# Minibinder swaps against an Oryzias immunoglobulin V-set protein

Target, an immunoglobulin V-set domain-containing protein from Oryzias (possibly a single domain of it): MTHFHVSGIFNHWCFQAEKTCFVQTCFKIFKWTLTVNTNITVEKGSDVNIPCQFSYPEKHHTQDVKVYWKTDGTSVCSKTDNDKMAFVFHPNQTCVLPEYRGRTKLIGNETSGDCSLQIMNITMGGVIYVRIVAKGDQNSFKKQNVSISLKGENPSQT

Starting minibinder, 63 residues: QYTRAEELRDAREGQRMNARVDASKDSDEKKRLEDDFSDKFARFQQASFDRRQRLKAAGLPVN

Folding the sequences together gives this model.
Amino acid sequence: MTHFHVSGIFNHWCFQAEKTCFVQTCFKIFKWTLTVNTNITVEKGSDVNIPCQFSYPEKHHTQDVKVYWKTDGTSVCSKTDNDKMAFVFHPNQTCVLPEYRGRTKLIGNETSGDCSLQIMNITMGGVIYVRIVAKGDQNSFKKQNVSISLKGENPSQT
Amino acid sequence: QYTRAEELRDAREGQRMNARVDASKDSDEKKRLEDDFSDKFARFQQASFDRRQRLKAAGLPVN
């Protein structure tokens, strides 16, 4: 059984309610929302998957929605943007901070509201957040940031 | 654990809440209903996402 390709400007929080009858259940969204774990503890050197999902108002829906992950710092790639912070993930690798370059990728479908990030061979903890750019609006989820801690670090220095 | 049946039940409730927003003629009531929907939708979204992640981790088909 092949899937119907579900696409269009109105398909942003829809899921297939019945597998065999092509029924979609869709919801009108009134605010920018994010679901993400805000505290993640991992082993140094491991690959980290950060599950992330977002929703935004229907009037801003687009098939060209862009997902970026950002952190403290500045970037020349943000020169004309109202969020000038540094990139953990960007499609252009020269925009990505050296410590993340070549190590981060999106592992979900942005047009379905999936902002999930993979960080490979993580070497340091830190605080990161997602920025979404849509049609006629954008949002940086700075308050719903992700704090990454390396397992085995003891505050008492033992 | 959050089941598919519970997920479908929450989806139907969300559709009812959307319909209530659309039917509201009072702007203050409409705003309150939009806020209430947004709160409940966020919880439904999180529960649905967690269910899909559990299925993926178990190597099961995601429905």

The site is mostly loop, with some strand and helix. It includes the target's aromatic F15, F27 and F30, the basic K28 and K31, and a region around T33, T35 and P51. The binder faces it with two helices. All structures and binding effects described here are computed, not measured. Each mutant carries one swap and is compared with the reference, the best design up to that point.

Mutant 1. F41Y, in helix 2, is predicted to weaken binding. The binder's F41 lies against target W13, F27 and I29, whereas the tyrosine version cannot be placed reliably. The added hydroxyl may be hard to accommodate among these nonpolar side chains.

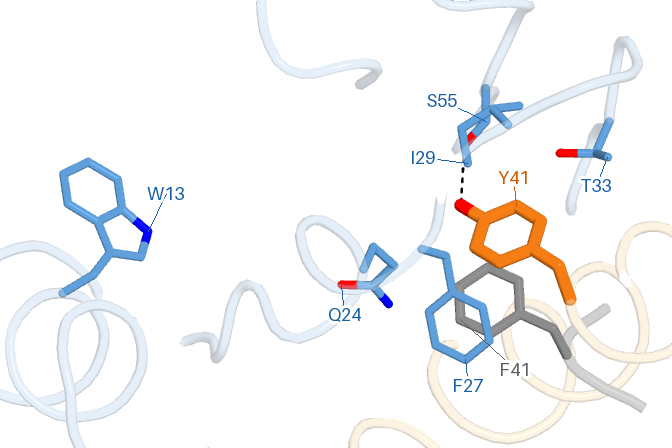
F41Y near target W13, F27 and I29, with the old side chain in gray, the new one in orange and target residues in blue. Only one of the repeated predictions is pictured each time, with dashes for its possible hydrogen bonds; the text follows the consensus of the predictions, so the two can differ.

Mutant 2. With V21I, in helix 1, computed binding goes up. Both side chains rest on target F30, and isoleucine's extra carbon probably covers the ring more fully. The gain comes even though binder F37 loses contact with target F27. This mutant becomes the reference.

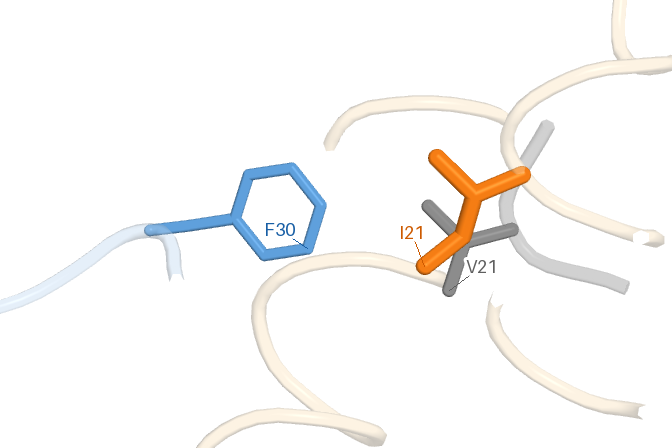
V21I beside target F30.

Mutant 3. E7D, in helix 1, is expected to be a much weaker binder. E7 leans on target F15, and with aspartate there is no dependable binding geometry. The shorter side chain may bring its charge too near the ring while offering less hydrocarbon, and aspartate also suits helices less well.

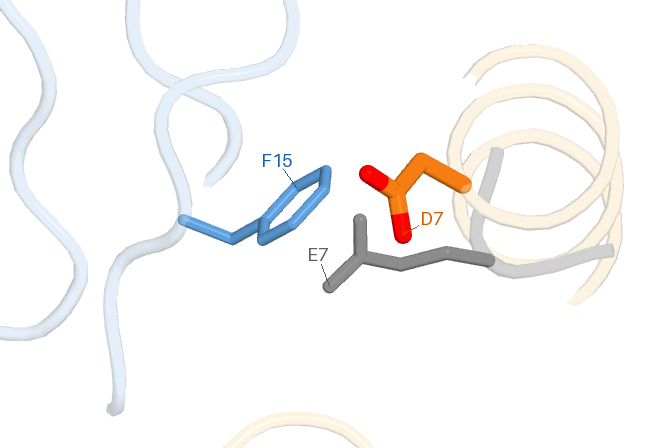
E7D, laid onto the earlier design's pose, with target F15.

Mutant 4. Q45L, in helix 2, is predicted to destabilize the complex severely. The glutamine touches target W13 and T35 and hydrogen-bonds to target T33. The leucine mutant's placement is uncertain, so contacts cannot show the cause. A bulky, wholly nonpolar side chain may fit this partly polar spot poorly.

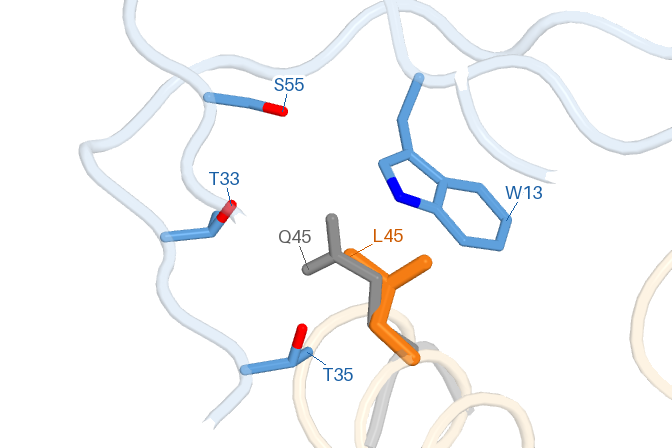
Q45L, laid onto the earlier design's pose, with target W13, T33 and T35.

Mutant 5. F49H, in helix 2, is predicted to bind worse. The phenylalanine spans target T35, V36, N37 and P51. Histidine keeps T35 and P51 and hydrogen-bonds to N37, but no longer reaches V36. The new bond apparently does not repay the loss of a broad nonpolar ring.

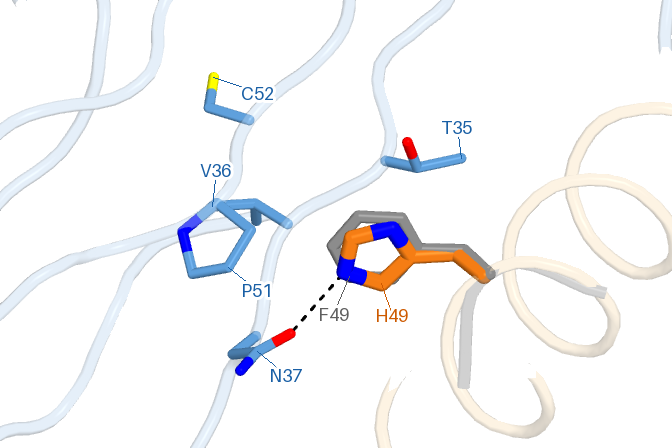
F49H among target T35, V36, N37 and P51.

Mutant 6. For S48E, in helix 2, computed binding drops sharply. The small serine only grazes target W13 and F15, and the glutamate version finds no convincing position on the target. A longer, charged group is probably unwelcome beside these rings.

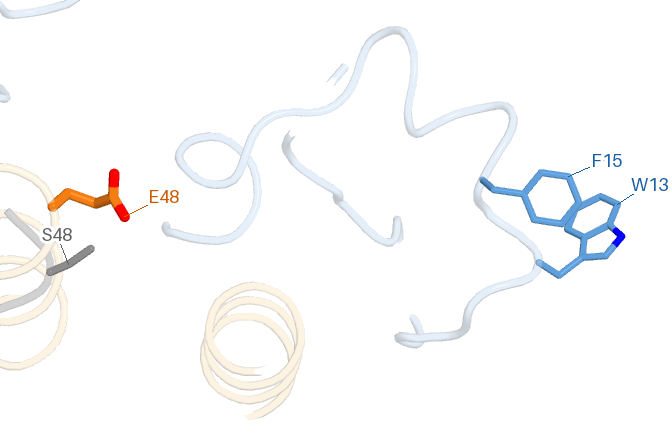
S48E next to target W13 and F15.

Mutant 7. S38N, in helix 2, is predicted to weaken binding. Asparagine sits against target K31 as serine does, but the salt bridge from binder D35 to that lysine disappears. The larger side chain may nudge the lysine away from its partner.

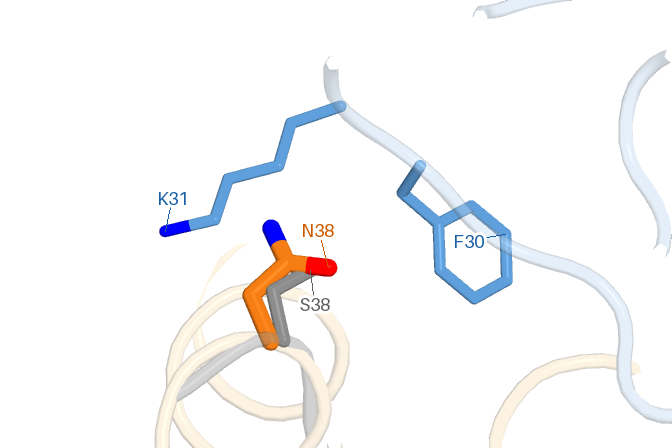
S38N with target F30 and K31.

Mutant 8. S38Y is predicted to bind far worse. Where serine fits against target K31, tyrosine leaves the arrangement of the complex in doubt. Together with the asparagine result, this suggests that the position has little spare room.

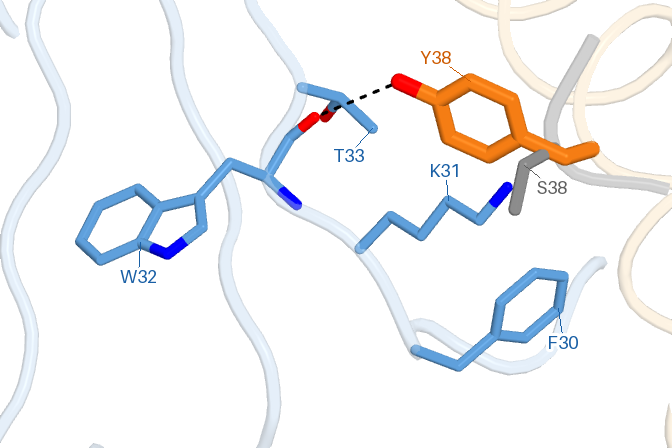
S38Y with target F30, K31, W32 and T33.

Mutant 9. V62S, in the binder's terminal loop, leaves computed binding essentially unchanged. Valine only brushes target T2, and serine has no lasting partner, while binder N63 comes to touch target K19. The tail seems to contribute little, and the reference keeps its valine.

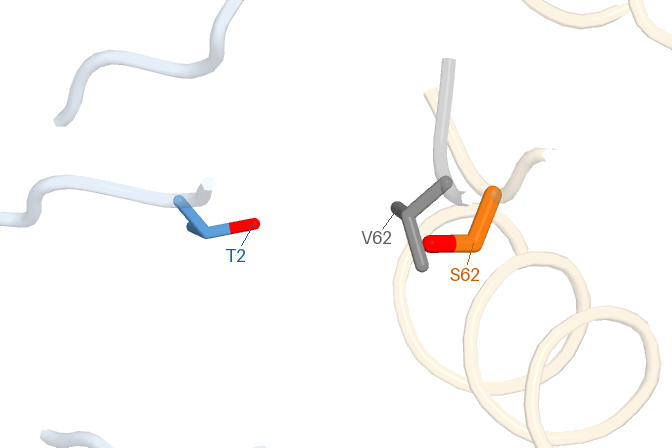
V62S near target T2.

Mutant 10. F44H, in helix 2, is predicted to destabilize the complex greatly. F44 nestles against target W13 and F27, but no trustworthy complex emerges with histidine. A smaller, more polar ring is likely a poor substitute in this aromatic cluster.

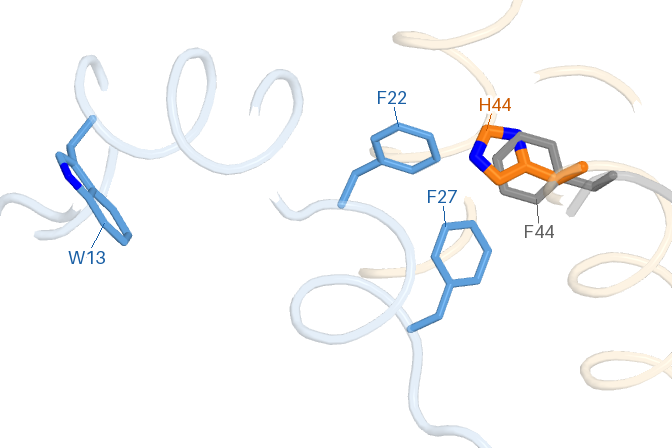
F44H with target W13, F22 and F27.

Mutant 11. L55E, in helix 2, is expected to bind about as well as the reference. Leucine has no stable contact with the target, whereas glutamate forms a salt bridge with target K19. Binder F44 also gains target F15, but binder R51 ends up near the like-charged K19, which may offset these additions. The swap is not kept.

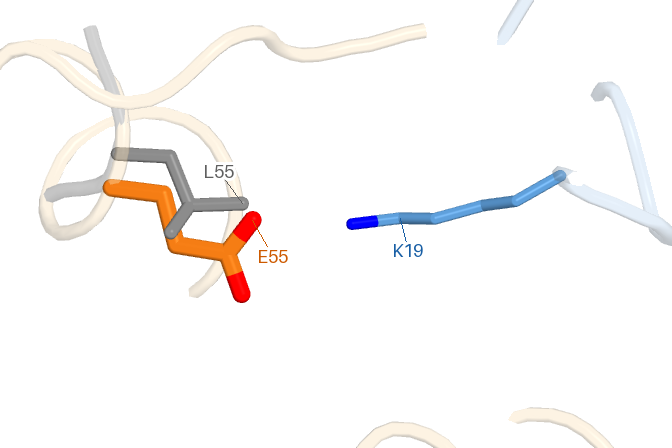
L55E with target K19.

Mutant 12. With N18F, in helix 1, computed binding goes down. Asparagine touches target K28 and hydrogen-bonds to its backbone. Phenylalanine contacts target K28 and F30 but cannot make that bond. Elsewhere, binder F37 regains target F27, and binder F44 trades target F27 for F15. The lost backbone bond is a plausible cause, though the repacking may contribute.

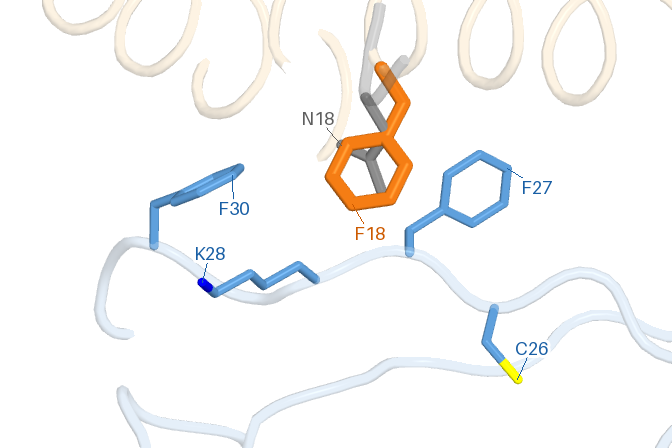
N18F with target C26, F27, K28 and F30.

Mutant 13. Q45T is predicted to strengthen binding. Threonine keeps the contact with target W13 but gives up target T35 and the hydrogen bond to target T33. Binder F37 picks up target F27, and binder F44 picks up target F15. That bond is evidently dispensable, so its loss alone is unlikely to explain the leucine result. A compact side chain may let the nearby rings settle better. This mutant is the new reference, carrying V21I and Q45T.

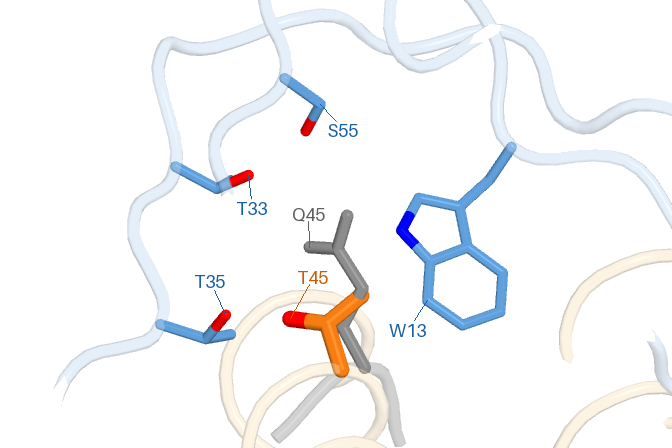
Q45T with target W13, T33 and T35.

Mutant 14. Q46R, in helix 2, is predicted to stabilize the complex. Like glutamine, arginine lies along target T35 and hydrogen-bonds to the backbone of target V36, and it adds a bond to target N37. The binder also shifts. Its Q15 leaves target T25 and bonds to the backbone of target C26, its F41 gains target V23, and both F41 and F44 leave target W13. The new hydrogen bonds probably help, but their effect cannot be separated from the repositioning. Q46R joins the reference.

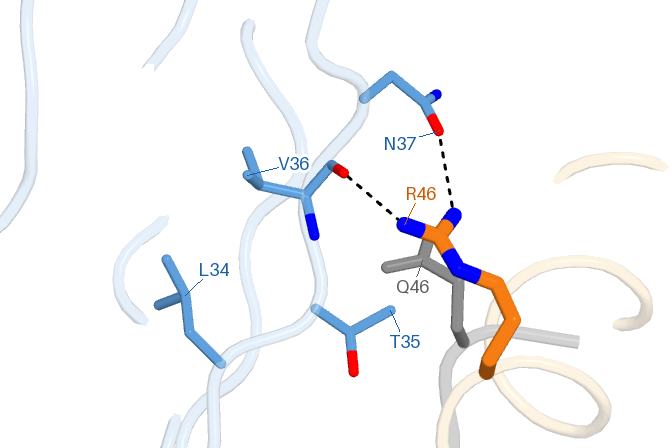
Q46R along target L34, T35, V36 and N37.

Mutant 15. E34Q, in helix 2, is expected to be a far weaker binder. Either side chain touches target F30, yet with glutamine the binder moves and its Q15 loses the bond to the target C26 backbone. Removing a negative charge near target K28 and K31 could matter, but the local contacts do not explain so large a loss.

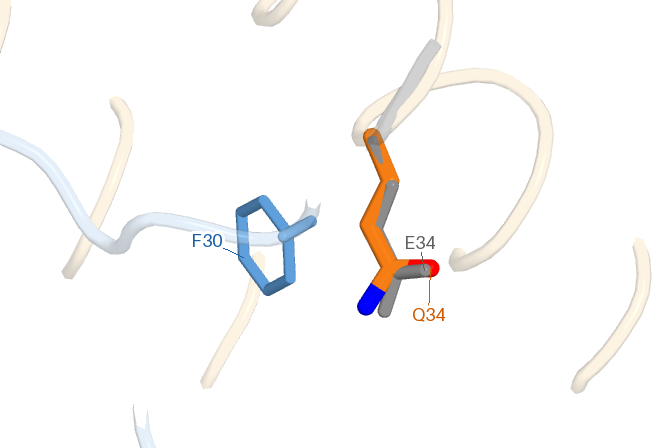
E34Q beside target F30.

Mutant 16. A11E, in helix 1, is predicted to weaken binding greatly. Alanine sits against target F15, while glutamate contacts target C26 in a displaced complex. Binder Q15 still touches C26 but loses its backbone bond there and its contact with target F27. Binder F41 gains target S55. A long, charged side chain probably cannot fit where the methyl group does.

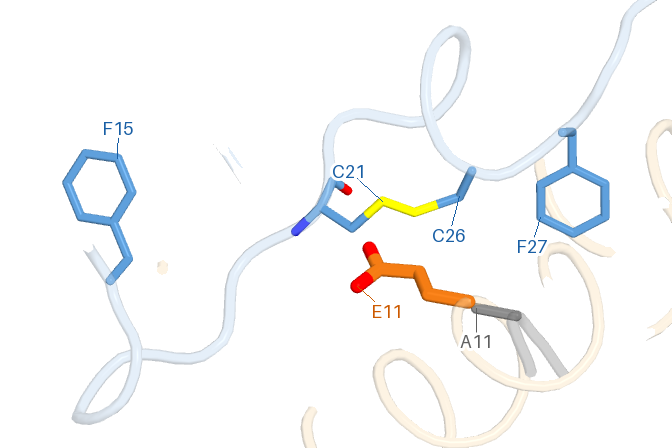
A11E with target F15, C21, C26 and F27.

Mutant 17. L8V, in helix 1, makes no appreciable difference to computed binding. Leucine only skims target F15, valine sits more firmly against it, and binder F41 gains target S55. Either nonpolar side chain seems adequate, and the reference retains leucine.

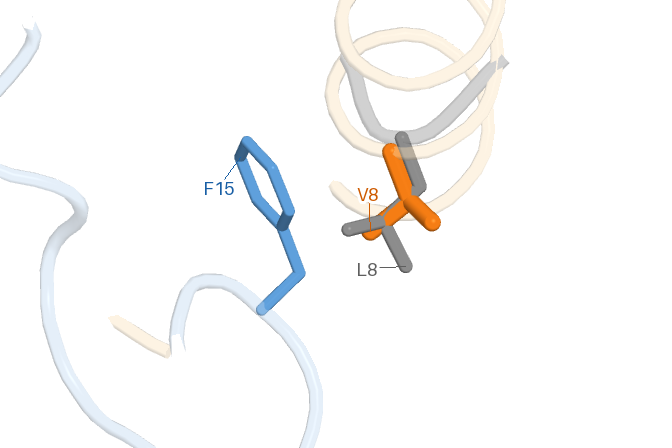
L8V beside target F15.

The best design overall is mutant 14, which combines V21I, Q45T and Q46R. It has a confidently modelled interface and is predicted to bind far better than the starting design.

Final sequence: QYTRAEELRDAREGQRMNARIDASKDSDEKKRLEDDFSDKFARFTRASFDRRQRLKAAGLPVN

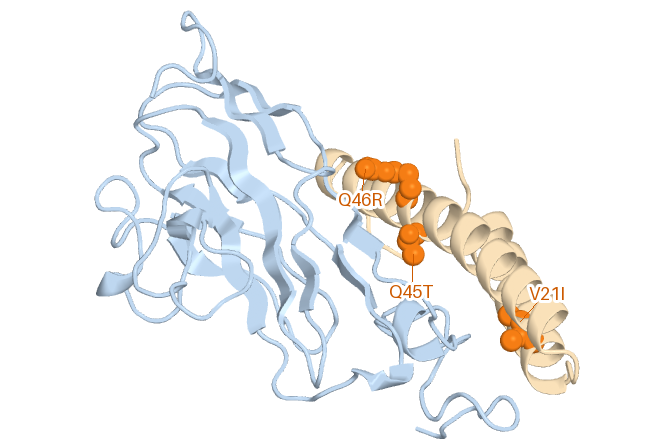
The whole final complex, with the target in pale blue, the binder in pale orange and the side chains that differ from the start as orange spheres.

The predictions favor a binder that covers this target's exposed nonpolar surface. Binder F37, F41 and F44 gather around target F27, I21 rests on target F30, and F49 lies over target T35 and P51. Phenylalanine is preferred to the more polar rings tried at binder positions 41, 44 and 49, and isoleucine to valine at 21.

Around that core, the modelled complex relies on well-placed polar groups. Binder Q15 and N18 hydrogen-bond to the backbone of target C26 and K28, and binder R46 reaches target V36 and N37. Binder D22 and D35 pair with target K28 and K31, though neither is tested by a swap. Glutamate is preferred to the alternatives tried at binder positions 7 and 34.

The predictions also favor small side chains at binder A11, S38, T45 and S48. They argue against new acidic groups at positions 11 and 48 near target F15, added bulk at 38, leucine at 45, and trading the backbone bond at 18 for a ring. Binder positions 8, 55 and 62 tolerate the swaps tried, with no clear gain in computed binding.